# Mutating a nanobody against ApaG

The target is the bacterial protein ApaG: MSNDFNVGVSNTVQISVATRYIEEQSLPEQHKYVYSYTVSIFNQGIEDVQLLSRYWHITDANDKVQEVQGVGVVGEQPTIAPGEDYTYTSGTVMATPTGLMKGYYTMKSASGLQFDAEIPVFALVQPHALH

The starting nanobody, numbered sequentially along its chain: QVQLQESGGGLVQAGGSLRLSCAASGGTSSIKAMGWFRQAPGKEREFVAASNSVIGNTYYADSVRGRFTISRDNAKNTVYLEMNSLKPEDTAVYYCAATTGNNLDTSDEDDFNFWGQGTQVTVSS

A model of the two together, with the target as the first chain:
Amino acid sequence: MSNDFNVGVSNTVQISVATRYIEEQSLPEQHKYVYSYTVSIFNQGIEDVQLLSRYWHITDANDKVQEVQGVGVVGEQPTIAPGEDYTYTSGTVMATPTGLMKGYYTMKSASGLQFDAEIPVFALVQPHALH
Amino acid sequence: QVQLQESGGGLVQAGGSLRLSCAASGGTSSIKAMGWFRQAPGKEREFVAASNSVIGNTYYADSVRGRFTISRDNAKNTVYLEMNSLKPEDTAVYYCAATTGNNLDTSDEDDFNFWGQGTQVTVSS
């Protein structure tokens, strides 16, 4: 295994994230930069898994940190069958045109095993901030 | 200062319908989401539904999906909860809530800064 993950990473669950800067809802002159993120969670294992809770660690370009801990996602605790995916969209407001997010989902398999599925760090970037 | 006023609660027979309203006033341009929570006697307050004005999403608790519909009138800064196919288990005090925070996943009770006084919904069997 070439990539090292902390306890809570699962090969049975694959997580991908797509981000989008929402210009029409952002007010850069007031230091408000709106991003959406769409998360897809794919169950490549052999038993149902249920998403129980989420954790986000969000760092802006000024190194200010916000943490989010919550039950489920978007009001749901979905059960994802083998070979299926669950996709949802949520968002955050940043004080800077760039930032970083990372976190994990706490999952429970049908056999009762709880584990954390790690979300590798990804960037929130306003397109005009790239130079 | 954001202030929230609920209306529309009452007594209804099982299978019936009610519509709750929540009007926001004061500092409303900073509101990013409005929603509904409920608390039955002897139970913890739980999420029901939310409408996020920033990313345009609506969110529902599993227990009400397909039966309740949240909507809003941006011109009036008012959200509505259309409750259909009501069950005795829906009996609770319903609270309107609003957030100005940066977390746009708007089902977390702790992210809501402003709360209404609550309106009673009673579903008789």

All structures and effects described here are a structural model's predictions, unverified by experiment.

## Design 1

I55T, L104D and D108E in the binder greatly weaken predicted binding. In the baseline, CDR2's Ile55 rests on target Ser90, while in CDR3, Leu104 lies along target Gly91, Thr92 and Val93, and Asp108 forms a salt bridge with target Arg54. The mutant has no reliable pose. Replacing greasy side chains with polar ones could be costly, but the mutations' effects cannot be separated here.

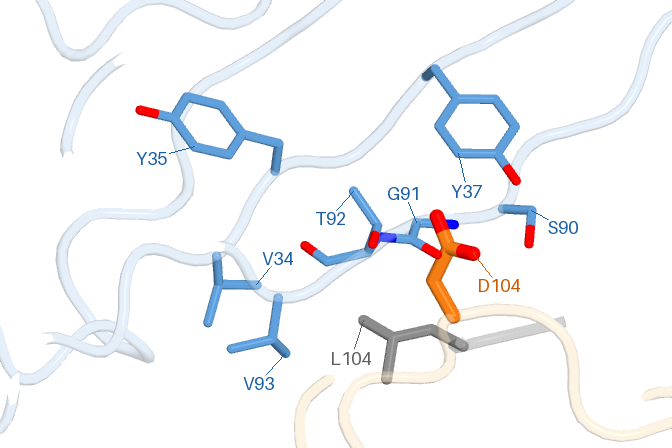
L104D overlaid on the earlier pose near target Gly91, Thr92 and Val93, with the old side chain gray, the new one orange and target residues blue. These views use one predicted model apiece and draw its polar contacts as dashes; a bond that most other predictions lack is treated as absent in the text.

## Design 2

With N103S in CDR3, the binder is expected to bind less readily. Serine keeps asparagine's contact with target Val68, but binder Asn102 loses its backbone hydrogen bond to target Thr92, and binder Lys32 leaves target Val93. CDR2 gains some packing, so the loss may reflect a subtle rearrangement around the mutation.

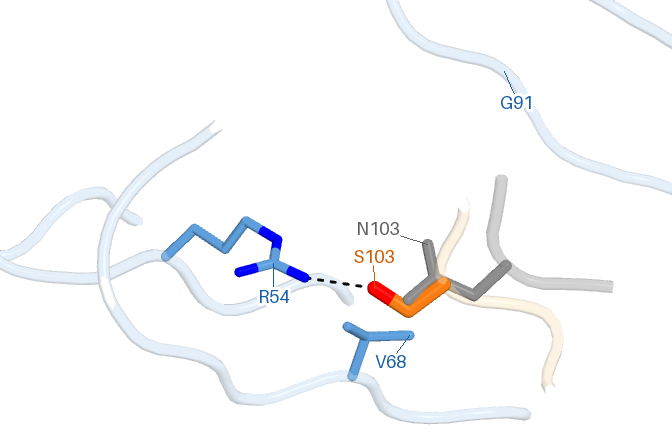
N103S beside target Arg54, Val68 and Gly91.

## Design 3

If the binder takes on D105R, its engagement will likely be severely impaired. Asp105 in CDR3 pairs with target Arg54 and hydrogen-bonds to the backbone of target Val74. Arginine would put a long, positive side chain against another positive charge, which plausibly explains why the model finds no dependable pose.

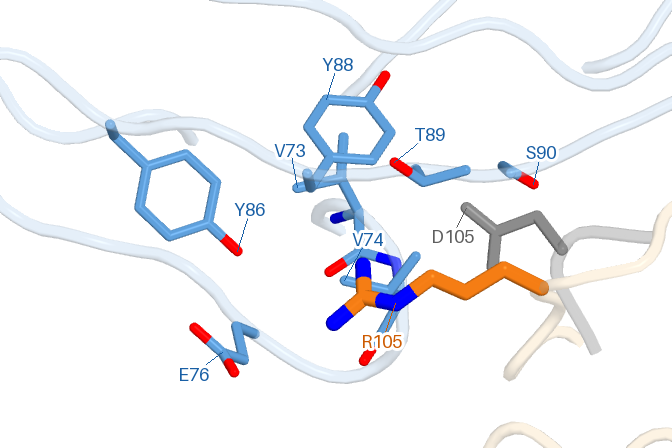
D105R overlaid on the earlier pose near target Val73, Val74 and Tyr88.

## Design 4

For I55T alone, predicted affinity falls far below the baseline. Binder Ile55 sits against target Ser90, and with threonine the complex no longer settles convincingly. Both side chains are β-branched, so size or hydrophobicity probably matters. This mutation would have been enough to undermine Design 1.

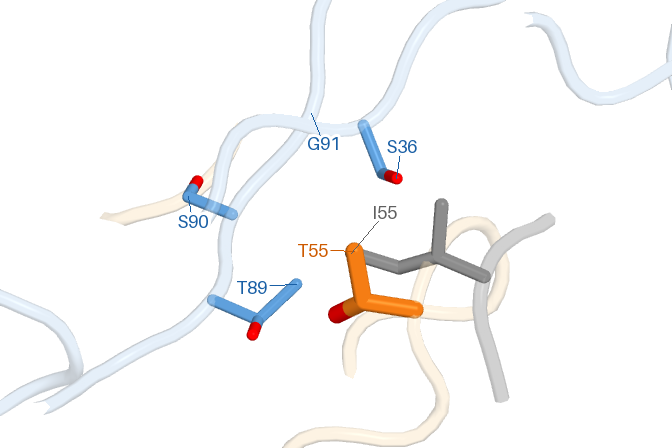
I55T beside target Ser36, Thr89, Ser90 and Gly91.

## Design 5

Adding N57G, N102G and F112Y should make binding much weaker. Binder Asn57 hydrogen-bonds to the backbone of target Thr89, Asn102 pairs backbone to backbone with target Val93, and Phe112 makes no lasting contact. No trustworthy pose emerges. The glycines may loosen CDR2 and CDR3, though no single mutation can be blamed.

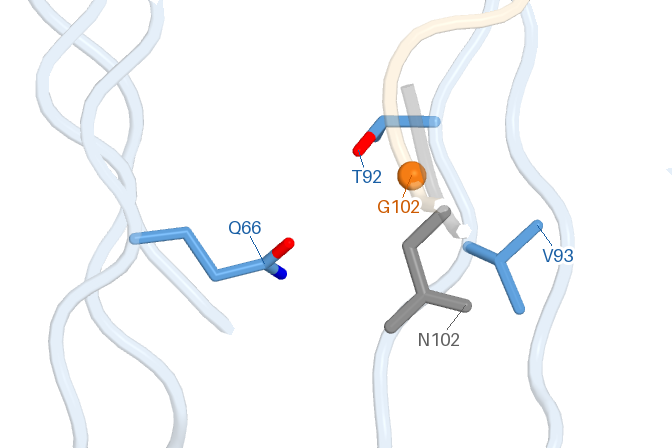
N102G beside target Gln66, Thr92 and Val93.

## Design 6

D108P gives a binder predicted to be looser than the baseline. Proline gives up Asp108's salt bridge to target Arg54 and leans on target Val71. Binder Asp111 takes over the bridge and new hydrogen bonds appear, but binder Asp105 loses its packing against target Val74. Proline's rigid ring may reshape CDR3 at a cost these gains do not cover.

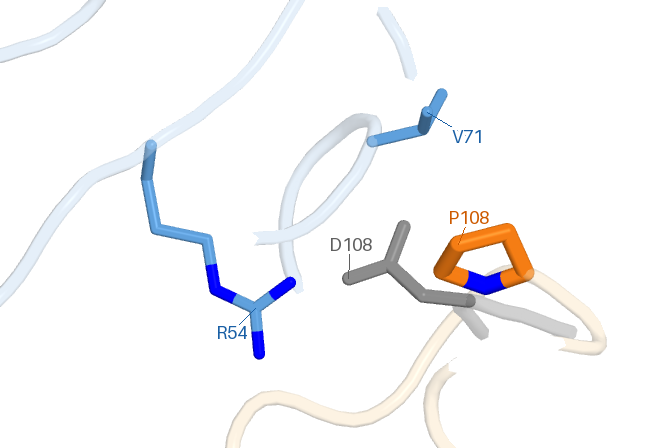
D108P near target Arg54 and Val71, with the old binder overlaid on the new pose.

## Design 7

S107E in CDR3 sharply weakens modelled binding. Binder Ser107 hydrogen-bonds to the backbone of target Gly75, and the glutamate mutant cannot be placed with confidence. A short hydroxyl suits such a close approach, whereas glutamate may crowd the loop or repel the neighboring target Glu76.

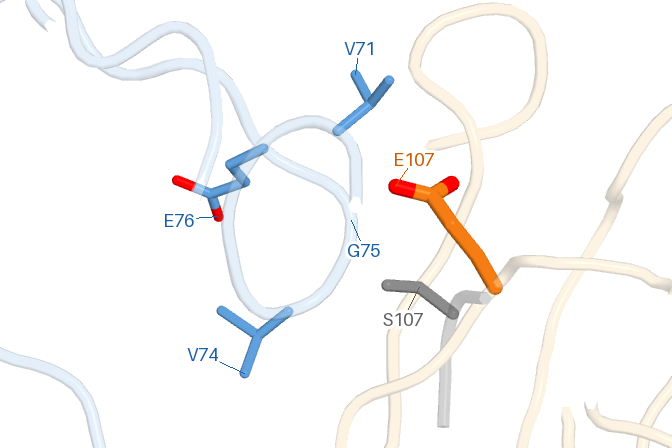
S107E beside target Val74, Gly75 and Glu76.

## Design 8

Carrying N102V, the binder is predicted to bind far less readily. Binder Asn102 lies against target Val93 and hydrogen-bonds through its backbone to that residue and target Thr92. Valine could in principle keep those bonds, yet yields no reliable pose. Perhaps this position needs a backbone conformation that β-branching disfavors.

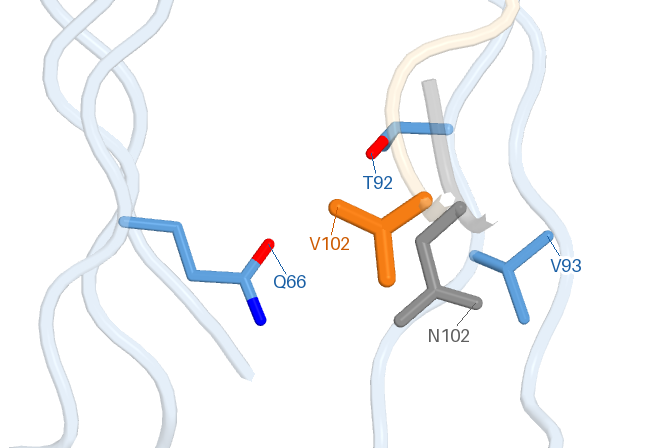
N102V beside target Gln66, Thr92 and Val93.

## Design 9

If the binder takes on L104G, engagement will likely be impaired. Leu104's packing along target Gly91 to Val93 disappears, as does its backbone bond to Gly91. The binder shifts, bringing its Val54 onto target Gly91 and Thr92 and pulling its Phe47 off target Gly75. Leucine's bulk seems to help anchor CDR3.

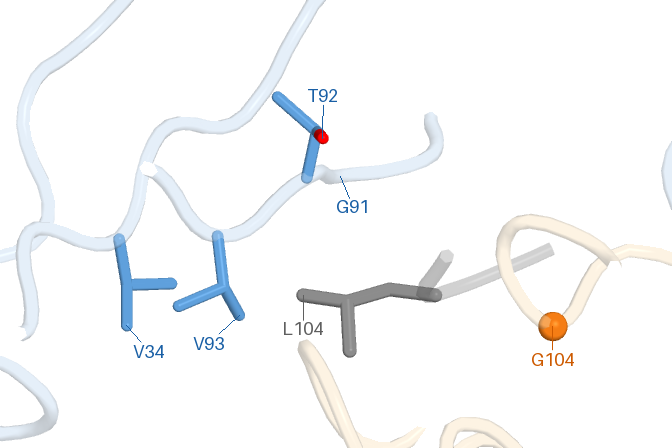
L104G beside target Val34, Gly91, Thr92 and Val93.

## Design 10

For S53W in CDR2, predicted affinity improves on the baseline. Tryptophan, like serine, only grazes target Gln25, so direct contact does not explain the gain. Elsewhere, binder Tyr59 gains a hydrogen bond to the backbone of target Thr89, and binder Ser107 meets target Val74, suggesting an indirect effect. S53W enters the baseline.

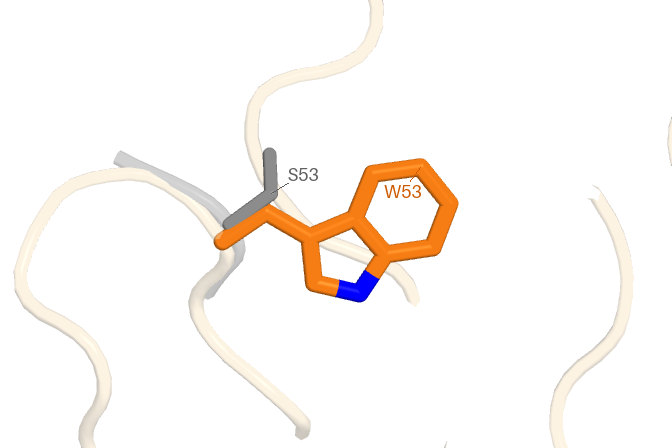
S53W, with no target residue near enough to draw.

## Design 11

Adding N103A should make binding tighter. Binder residue 103 leaves target Val68 and now just brushes target Ser90 and Gly91. The pose shifts: binder Val54 trades target Gln25 for Thr92 and Val93, and binder Ile55 reaches target Thr89. Since serine fared worse here, albeit before S53W, shrinking the side chain is probably not the whole story; losing polarity may help. N103A is carried forward.

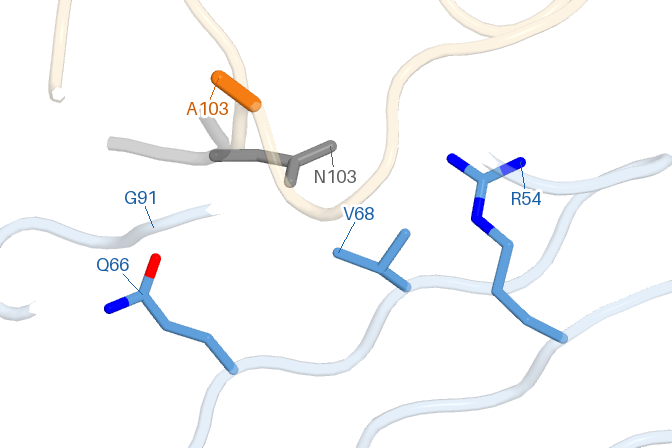
N103A near target Arg54, Gln66, Val68 and Gly91.

## Design 12

K32Y, N102D and L104F together give a binder predicted to be far looser than the baseline. In the shifted pose, CDR1's Lys32 skims target Val93, binder Asn102 hydrogen-bonds to target Gln66, and binder Leu104 nestles among target Tyr37, Trp56, Ile58, Val68 and Thr92. The mutant has no dependable pose. Phenylalanine may overfill that hydrophobic pocket, but it is not tested alone.

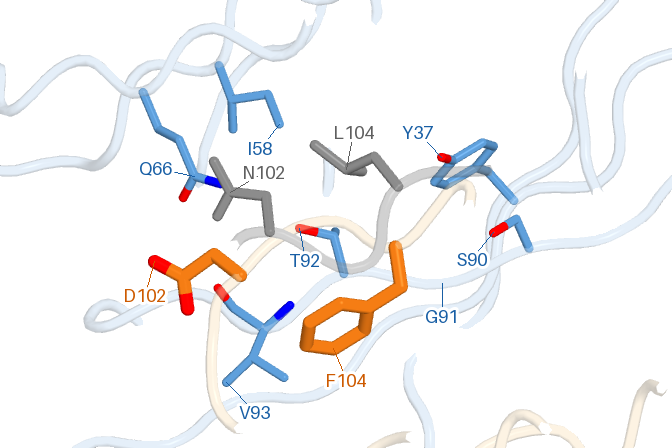
L104F and N102D near target Tyr37, Ile58, Gln66 and Thr92.

## Design 13

V54L, N102D and T106I in the binder strengthen predicted binding. Leu54 keeps valine's contacts with target Thr92 and Val93. Asp102 stays against target Val68 but loses the bond to Gln66. Ile106 pairs backbone to backbone with target Val74, which threonine only approached. Nearby, binder Asp105 gains a backbone bond to target Tyr37, though other contacts are lost.

A better-seated CDR3 may be responsible, but the credit belongs to the set, and all three join the baseline. N102D is evidently tolerated in this company, shifting suspicion in Design 12 toward K32Y or L104F.

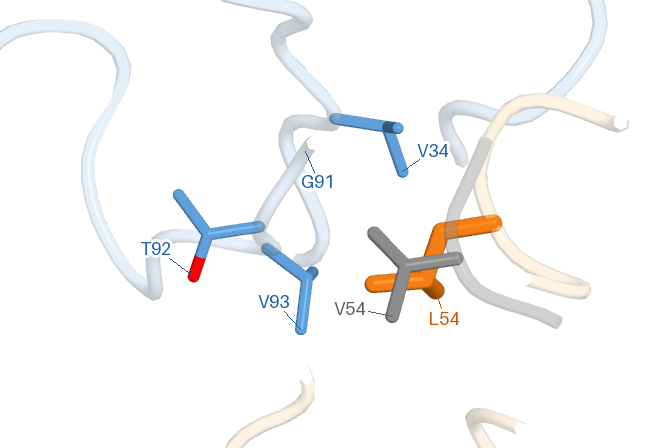
V54L beside target Val34, Gly91, Thr92 and Val93.

## Design 14

With I55T, N57L and D105T, the binder is expected to bind much less readily. Binder Ile55 covers target Ser36 and Thr89 to Gly91, while binder Asn57 hardly reaches Thr89. Binder Asp105 now hydrogen-bonds to target Tyr37, Trp56 and Tyr88, a network threonine is unlikely to reproduce. No convincing pose results, but I55T was already damaging alone, so the other mutations' shares are unknown.

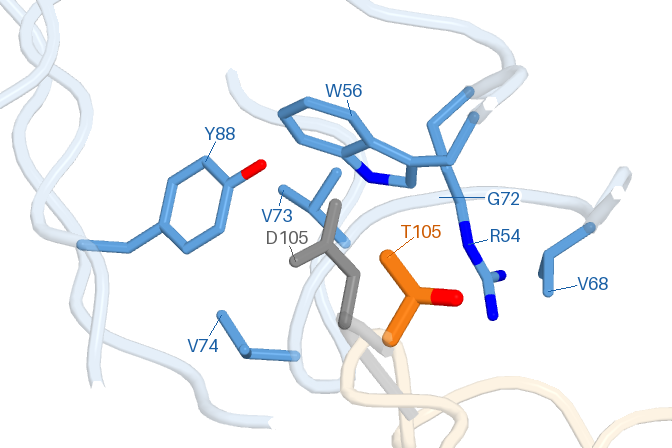
D105T overlaid on the earlier pose near target Arg54, Trp56, Val74 and Tyr88.

## Design 15

If the binder takes on K32M, engagement will likely be about the same. Lysine rests on target Val93, and methionine only grazes it. Neither that contact nor the positive charge appears essential, and the baseline keeps Lys32.

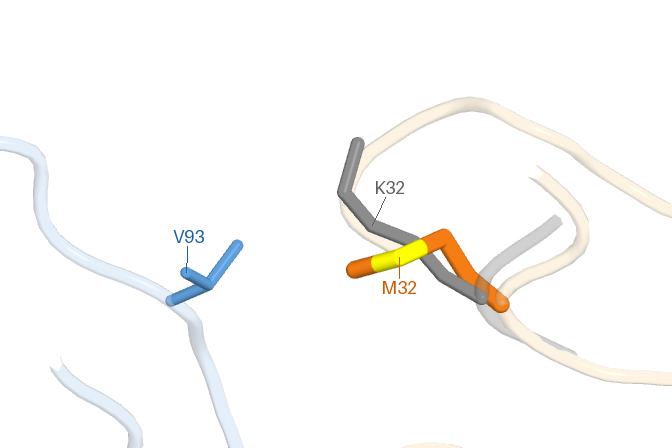
K32M beside target Val93.

## What ApaG wants from a binder

The best binder is Design 13, which carries S53W, V54L, N102D, N103A and T106I and is predicted to bind far better than the start, with a confidently modelled interface: QVQLQESGGGLVQAGGSLRLSCAASGGTSSIKAMGWFRQAPGKEREFVAASNWLIGNTYYADSVRGRFTISRDNAKNTVYLEMNSLKPEDTAVYYCAATTGDALDISDEDDFNFWGQGTQVTVSS

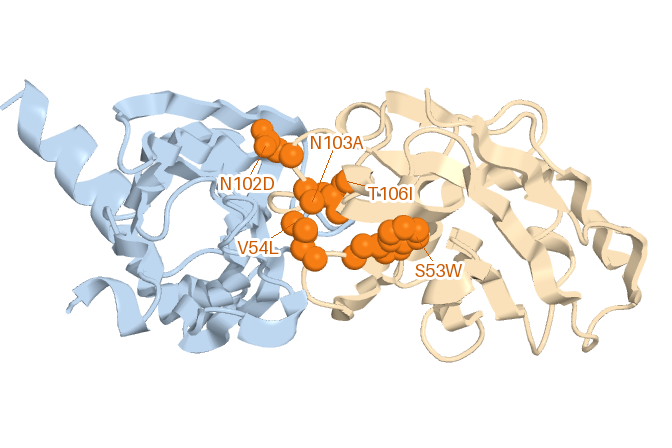
The final complex, with the target pale blue, the binder pale orange and side chains that differ from the start as orange spheres.

The predictions favor an interface centered on CDR3. Binder position 104 suits leucine, filling the pocket formed by target Tyr37, Ile58, Val68 and Thr92. Position 105 suits aspartate, accepting hydrogen bonds from target Tyr37, Trp56 and Tyr88 beside Arg54. The binder's backbone at 105 and 106 pairs with target Val74, and a small hydroxyl at 107 reaches the backbone of that same loop. Alanine is favored at 103, and asparagine or aspartate at 102.

In CDR2, the predictions favor aliphatic side chains at 54 and 55, covering target Thr89 to Val93, and tryptophan at 53, apparently for indirect reasons. Binder Tyr59 adds contact with target Val74 and Thr89, while binder Arg65 and Asp111 pair with target Glu76 and Arg54, respectively.

On the binder, the model argues most strongly against threonine at 55, valine at 102, arginine at 105 and glutamate at 107, and more moderately against serine at 103, glycine at 104 and proline at 108. Each of these was tested alone only in the starting binder, before the pose shifted.